# An antibody Fv against acylphosphatase, mutation by mutation

Our target is acylphosphatase from Pyrobaculum aerophilum: MEMARAHVFIRGKVQGVFFRQSMKEVAMRNGVKGWVRNRSDGKTVEAVLEGPRDAVMKVLEWARIGPPGARVEDIEVQWEEYKGEFKDFKILPTV

Our starting binder is this antibody Fv: VH: QVQLVQSGGGVVQPRRSLRLSCAASGFTFSDYDMHWVRQAPGKGLEWVAVILPKYGFTYYADSVKGRFTVSRDNSKNTLYLQMNSLRAEDTSVYYCARGDQSSSSSDYLSYYSDTWGQGTLVTVSS VL: QPVLTQPPSASGSPGQRVTISCSGSSSNIGSLGVNWYQQLPGTAPKLLIYSNNKRPSGVPDRFSGSKSGTSASLAISGLQSEDEAVYYCAAPDISLNDADVFGGGTKLTVL

Structure prediction before any mutation:
Amino acid sequence: MEMARAHVFIRGKVQGVFFRQSMKEVAMRNGVKGWVRNRSDGKTVEAVLEGPRDAVMKVLEWARIGPPGARVEDIEVQWEEYKGEFKDFKILPTV
Amino acid sequence: QVQLVQSGGGVVQPRRSLRLSCAASGFTFSDYDMHWVRQAPGKGLEWVAVILPKYGFTYYADSVKGRFTVSRDNSKNTLYLQMNSLRAEDTSVYYCARGDQSSSSSDYLSYYSDTWGQGTLVTVSS
Amino acid sequence: QPVLTQPPSASGSPGQRVTISCSGSSSNIGSLGVNWYQQLPGTAPKLLIYSNNKRPSGVPDRFSGSKSGTSASLAISGLQSEDEAVYYCAAPDISLNDADVFGGGTKLTVL
């Protein structure tokens, strides 16, 4: 089982549409750990996803569309070395 | 013609339960976020809950979390609000409202309810 | 206590222009779009303005909205007696997990 870590920036109509809450639910259902937060620019959701590579990819596939109120225009994925540093998936404060 | 028709209100005692219904017509119900918003007598609007389509994710105001459950039956085009452990402060007119359909909007800056039901009064009194 | 702050009342004479203010914070109006609802006596709210300044079909162009920083304004020009209603501003709030927050409402009286 290959483990993966992705640092993700999701841009578009992605704030105020339950994106973070929905990503948390999708991540938990797929056994993916990490965090999600809004950026203060009003247009970006940032996340770190850790878990089995297939599971991380399923969360990213969902994130390309997002919840029904969202319109995702861009998704930037920075693959990083797996650290196994998370025990759950959290929503963090806006930065 | 887009329409939301509500039913199920009434007078109940505290700690009892009540279920509200909101029947939809004139649009593809299964594609839309659906909301409940309430208004205490003589007061303003308060958001209560939302249910998203597809995955059925639900979110609640802190004031009702754990006591209220929003659900939908797409085969009947009907939205429900199950209200348990009712309190006097839950006395309100309850509105159902249609949210936005994501694929139909180019606007980055809005989230809005464009169609509202007629409202259903729930009175919780001893 | 409403999260968004509106004056409790406003008034104007037929034909005049009236503005209604709405004050929020960086977690709602400052970051996200503002909607306005009209509630005529005894009726459900009706969407009047969305995305700060856009009108749904059927809303006359004498209703307009604007936003600056963490504040929003609804303007009604050419005031008519049927404009007598309560007006609410609303926005999602990112600090409340994207829940909608409303102003307390402004009761507009047409003199």

Binder residues carry H: or L: for the heavy or light chain, target residues have no prefix, and numbering is sequential along each chain. Every structure and outcome here comes from a computer prediction, with no experiment to confirm it.

Let's walk across the site. The loop from Q15 to F18 faces the light chain, and the helix after it, bearing Q21, S22, E25, V26 and R29, meets CDR-H2. Nearby, K13, R71 and the loop around P68 face CDR-H3. We compare each design with the reference, meaning the best one so far.

## The helix and the F18 loop

We begin with H:F57H+H:Y111R, which is predicted to bind less tightly than the reference. H:F57 lies across S22, E25, V26 and R29. Histidine gains a hydrogen bond to S22 but lets go of V26 and R29. H:Y111 only grazes G16 and F18, whereas arginine bonds to the G16 backbone and rests on F18. The light chain also loses contacts with G16 and Q21, and we cannot apportion the blame.

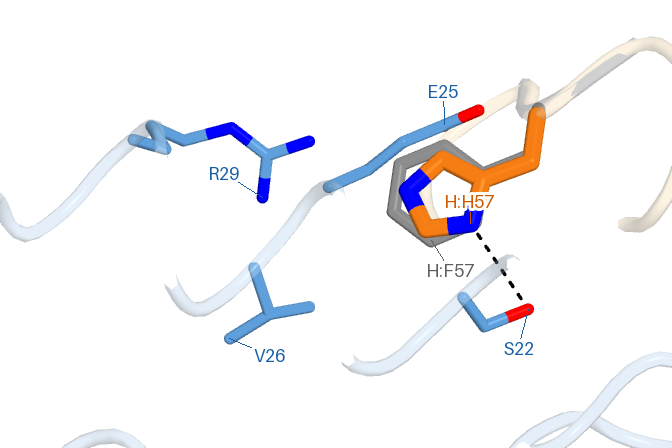
H:F57H beside S22, E25, V26 and R29, with the old side chain gray, the new one orange and target residues blue. Only one of the repeated predictions is pictured each time, with dashes for its possible hydrogen bonds; the text follows the consensus of the predictions, so the two can differ.

For H:Y108N+L:D98G, the predicted verdict is strongly affinity-reducing. In the reference, H:Y108 touches G12 and K13 and hydrogen-bonds to E73, while L:D98 bonds to the backbone of V17 and F18 and forms a salt bridge with R20. Glycine has no side chain for that work, though either mutation could be responsible, and the variant cannot be placed reliably.

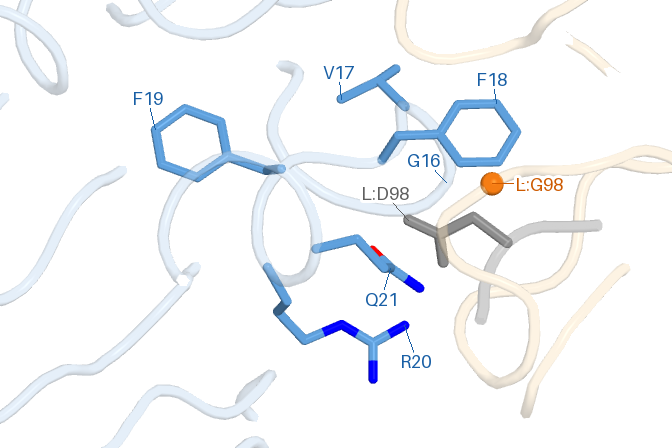
L:D98G beside G16 through Q21, with the variant laid onto the reference pose.

L:D98V alone seems to diminish modelled affinity sharply. No trustworthy pose emerges, but valine can neither accept backbone hydrogen bonds nor pair with R20, so we infer that the carboxylate matters.

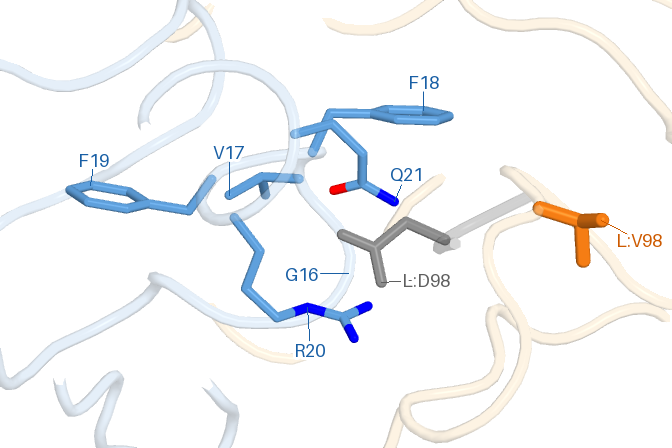
L:D98V beside G16 through Q21.

Per the model, H:F57W probably lowers affinity a great deal. The binder's placement becomes uncertain, so we can only suspect that the larger ring suits the S22 to R29 surface less well than phenylalanine.

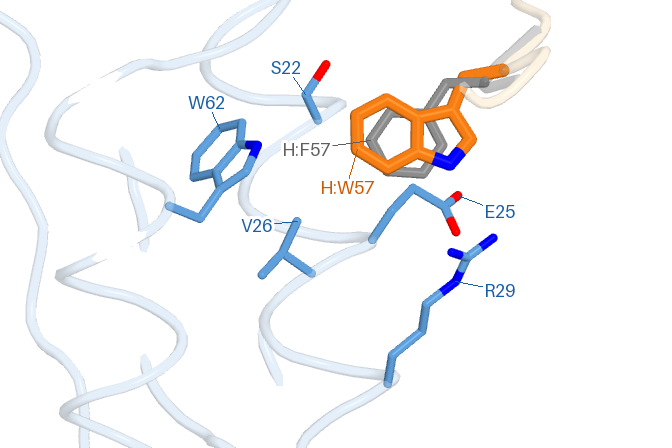
H:F57W with S22, E25, V26, R29 and W62.

The complex with H:F57K+H:Q101S is predicted to be far weaker than the reference, and its geometry is unresolved. Lysine might pair with E25, but it gives up a flat ring against V26 and brings positive charge near R29. H:Q101 merely brushes P68, making H:F57K the likelier culprit.

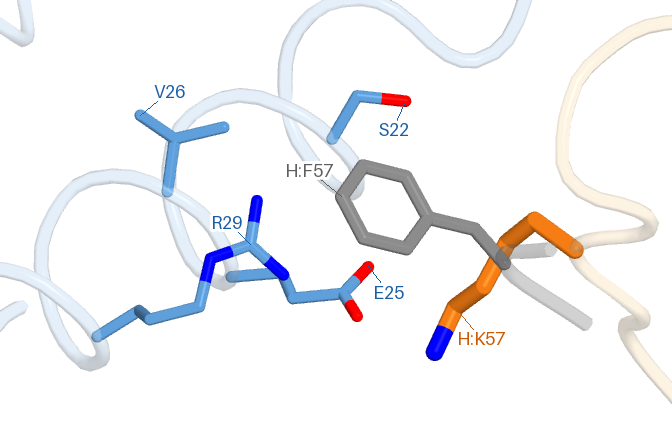
H:F57K with S22, E25, V26 and R29.

We can label H:Y55P+H:Y59R strongly affinity-reducing in the prediction. H:Y55 normally leans on W62, while H:Y59 covers F18 and Q21 and hydrogen-bonds to S22. Both rings disappear, and proline may distort the loop, but we have no dependable structure to check.

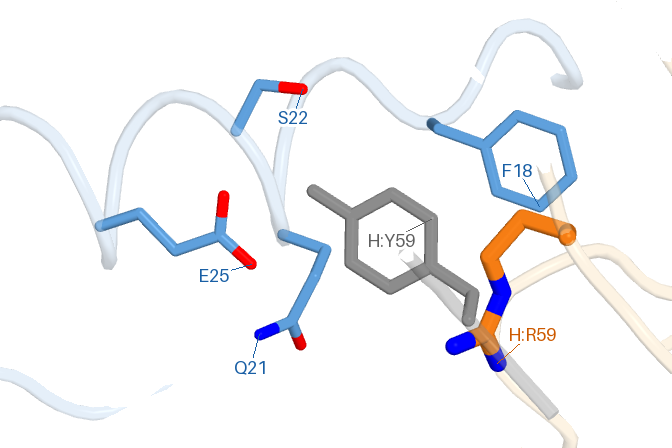
H:Y59R with F18, Q21, S22 and E25.

H:D33K+H:Y59Q appears to cut computed affinity steeply, again without a credible pose. H:D33 only skims P68 and G69 in the reference. Glutamine can still hydrogen-bond but probably cannot replace the tyrosine ring against F18, although the lysine may contribute too.

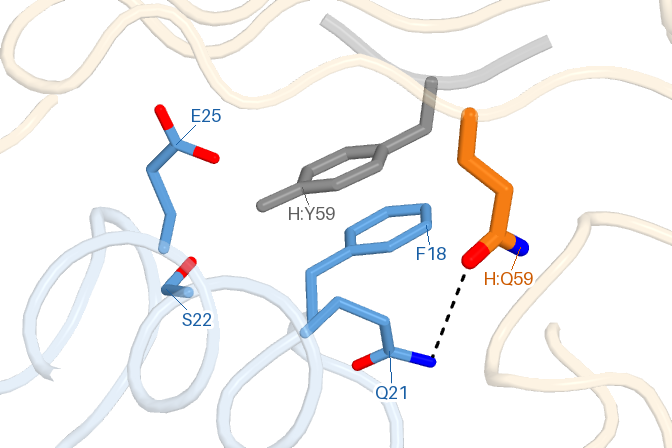
H:Y59Q with F18, Q21, S22 and E25.

## The edge at K13 and R71

According to the model, H:D107S probably boosts affinity. The aspartate makes only glancing contact with K13 and R71, serine makes no lasting contact, and L:N97 loses its hydrogen bond to Q21. These contacts do not explain the gain, but notice that an acid near basic residues is not automatically useful. This design becomes the reference.

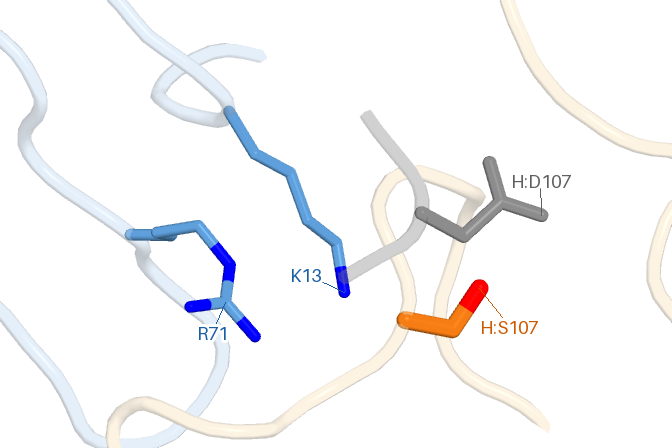
H:D107S near K13 and R71.

## Around Q21 and G16

The H:Y59E+H:Q101D variant is expected to bind less tightly than this new reference. Glutamate hydrogen-bonds to Q21 but abandons the tyrosine's hold on F18 and S22, and nearby H:F57 slips off V26 and R29. H:D101 has no stable partner where glutamine grazed P68 and G69. Poorer packing along the helix is a plausible cause.

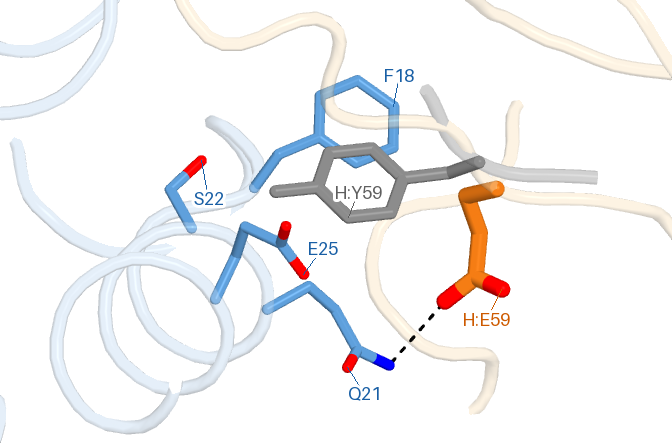
H:Y59E with F18, Q21, S22 and E25.

For H:Y111R+L:N97D, the computed verdict is affinity-enhancing. Arginine keeps the tyrosine's contact with F18 and adds a hydrogen bond to the G16 backbone, a job suited to its long stem and polar tip. L:D97 still touches Q21 and now bonds to it through its own backbone, while L:D98 gains a bond to G16. This richer network may explain the improvement, though neither mutation is tested alone. We carry both forward.

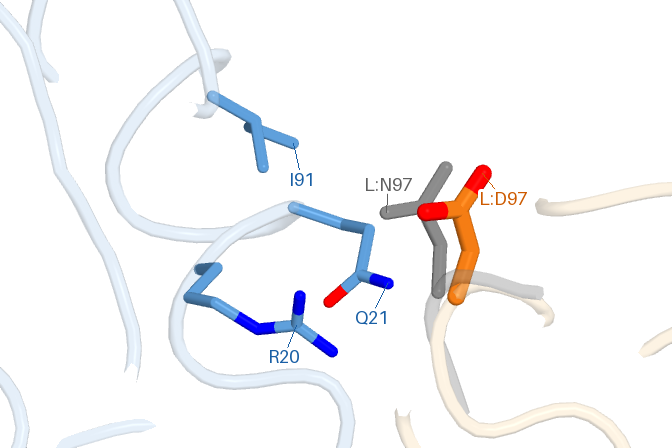
L:N97D with R20, Q21 and I91.

H:F57W+H:Y59I seems to weaken predicted binding. Tryptophan extends the phenylalanine's footprint to R29 and W62, but H:Y55 loses W62. Isoleucine preserves packing against F18 and Q21 without the tyrosine's hydrogen bonds. Broader coverage apparently does not repay those losses.

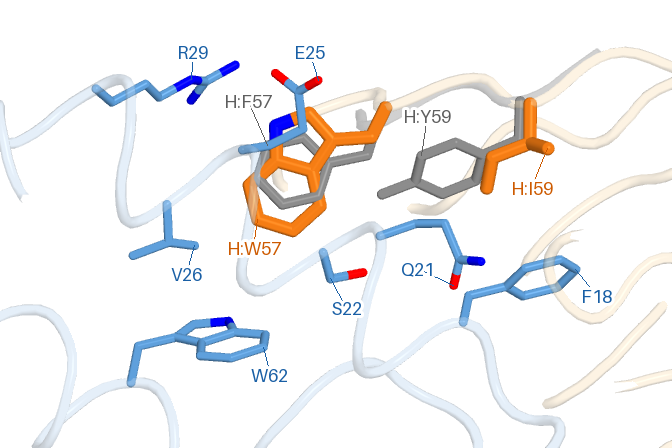
H:F57W+H:Y59I with F18, Q21, S22, E25, V26, R29 and W62.

The model suggests that H:P53V+H:R111I lowers affinity. Valine sits on P68 as proline does, whereas isoleucine gives up both the G16 bond and the F18 contact. That points toward the missing arginine without isolating it.

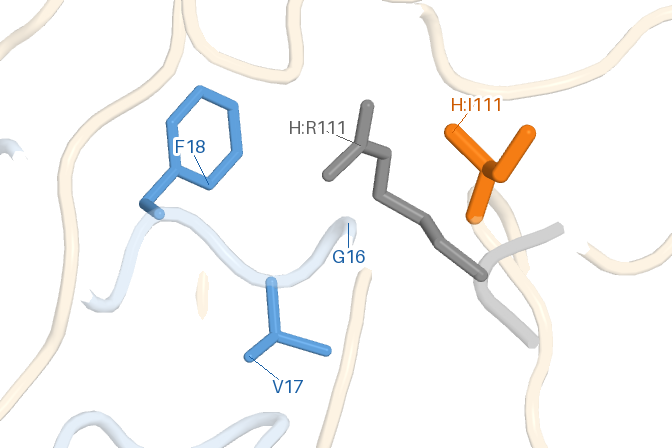
H:R111I with G16, V17 and F18.

With H:F57Y+L:L32Y, the complex is predicted to be much weaker than the reference. H:F57 rests on the helix and L:L32 on G16, and the variant yields no reliable arrangement. Either an added hydroxyl at the helix or added bulk at G16 could be poorly tolerated.

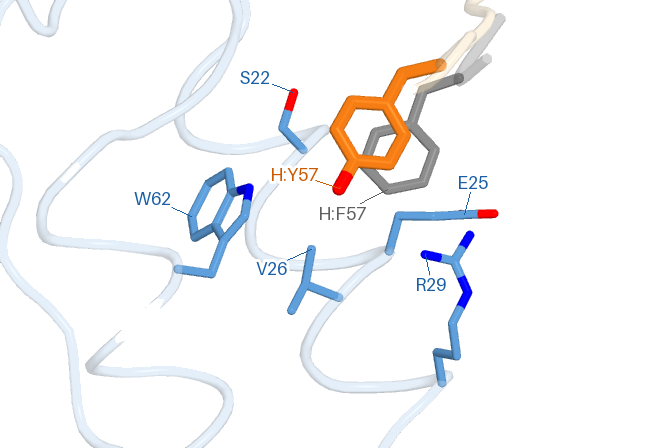
H:F57Y with S22, E25, V26, R29 and W62.

## CDR-H3 and the P68 loop

The prediction marks H:D100P+H:Q101S as strongly affinity-enhancing. H:D100 touches G69 and H:Q101 brushes P68, yet neither replacement holds a steady contact. Instead, H:S105 gains hydrogen bonds to K13 and the A70 backbone and settles against G69, while some heavy-chain contacts with F18 and Q21 go. Proline restricts the backbone, so the pair may work by reshaping CDR-H3. Both mutations join the reference.

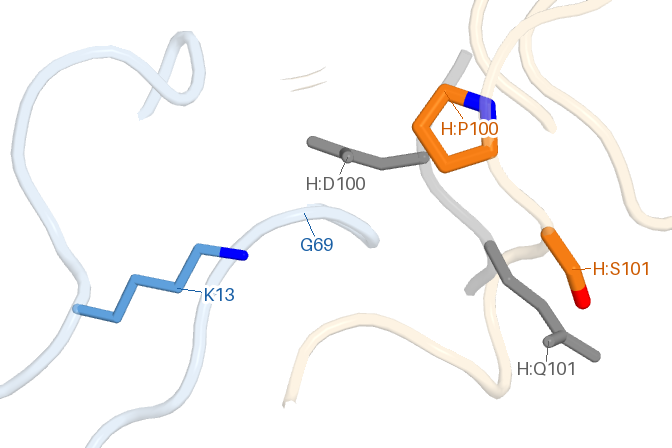
H:D100P+H:Q101S with K13 and G69.

H:S102F+H:L109W appears to reduce modelled affinity. Where the old residues hardly reach the target, phenylalanine covers I65, P67 and P68, and tryptophan lies against K13. However, H:S105 loses its contacts with K13, G69 and A70, suggesting that the bulk displaces a more valuable arrangement.

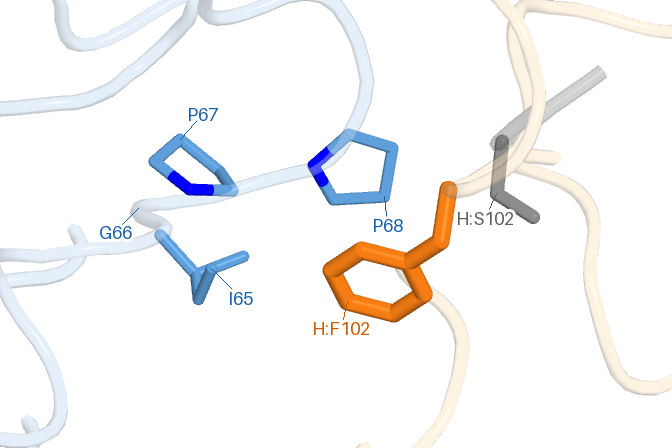
H:S102F with I65, G66, P67 and P68.

## The whole interface

The best design carries H:D100P+H:Q101S+H:D107S+H:Y111R+L:N97D. Its interface is confidently modelled, and it is predicted to bind far better than the start.

Here is its sequence: VH: QVQLVQSGGGVVQPRRSLRLSCAASGFTFSDYDMHWVRQAPGKGLEWVAVILPKYGFTYYADSVKGRFTVSRDNSKNTLYLQMNSLRAEDTSVYYCARGPSSSSSSSYLSRYSDTWGQGTLVTVSS VL: QPVLTQPPSASGSPGQRVTISCSGSSSNIGSLGVNWYQQLPGTAPKLLIYSNNKRPSGVPDRFSGSKSGTSASLAISGLQSEDEAVYYCAAPDISLDDADVFGGGTKLTVL

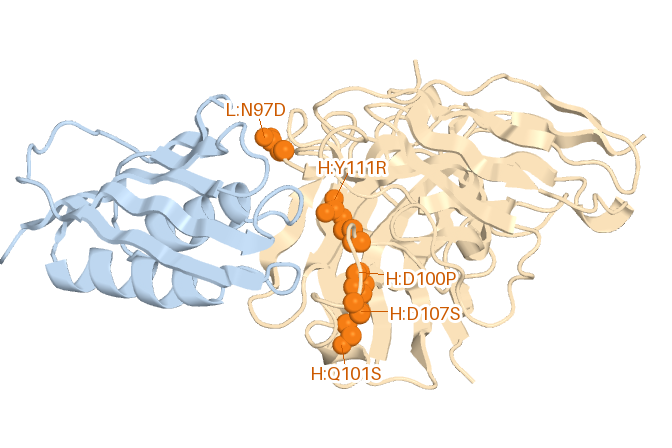
The final complex, with the target pale blue, the binder pale orange and side chains that differ from the start as orange spheres.

So what does this target want? At the F18 loop, the predictions favor the carboxylate of L:D98, which meets the backbone from G16 to F18 and pairs with R20. They also favor H:R111 and L:D97 together, engaging G16, F18 and Q21. Along the helix, they prefer the plain phenyl ring of H:F57 and the ring plus hydroxyl of H:Y59. Every design altering either fares worse, though usually with another mutation present.

In CDR-H3, they favor H:P100 with H:S101, a small neutral H:S107, and H:S105 within reach of K13, G69 and A70. They argue against removing the L:D98 acid, replacing the two aromatics on the helix, or adding bulk that gains surface contact at the expense of existing hydrogen bonds.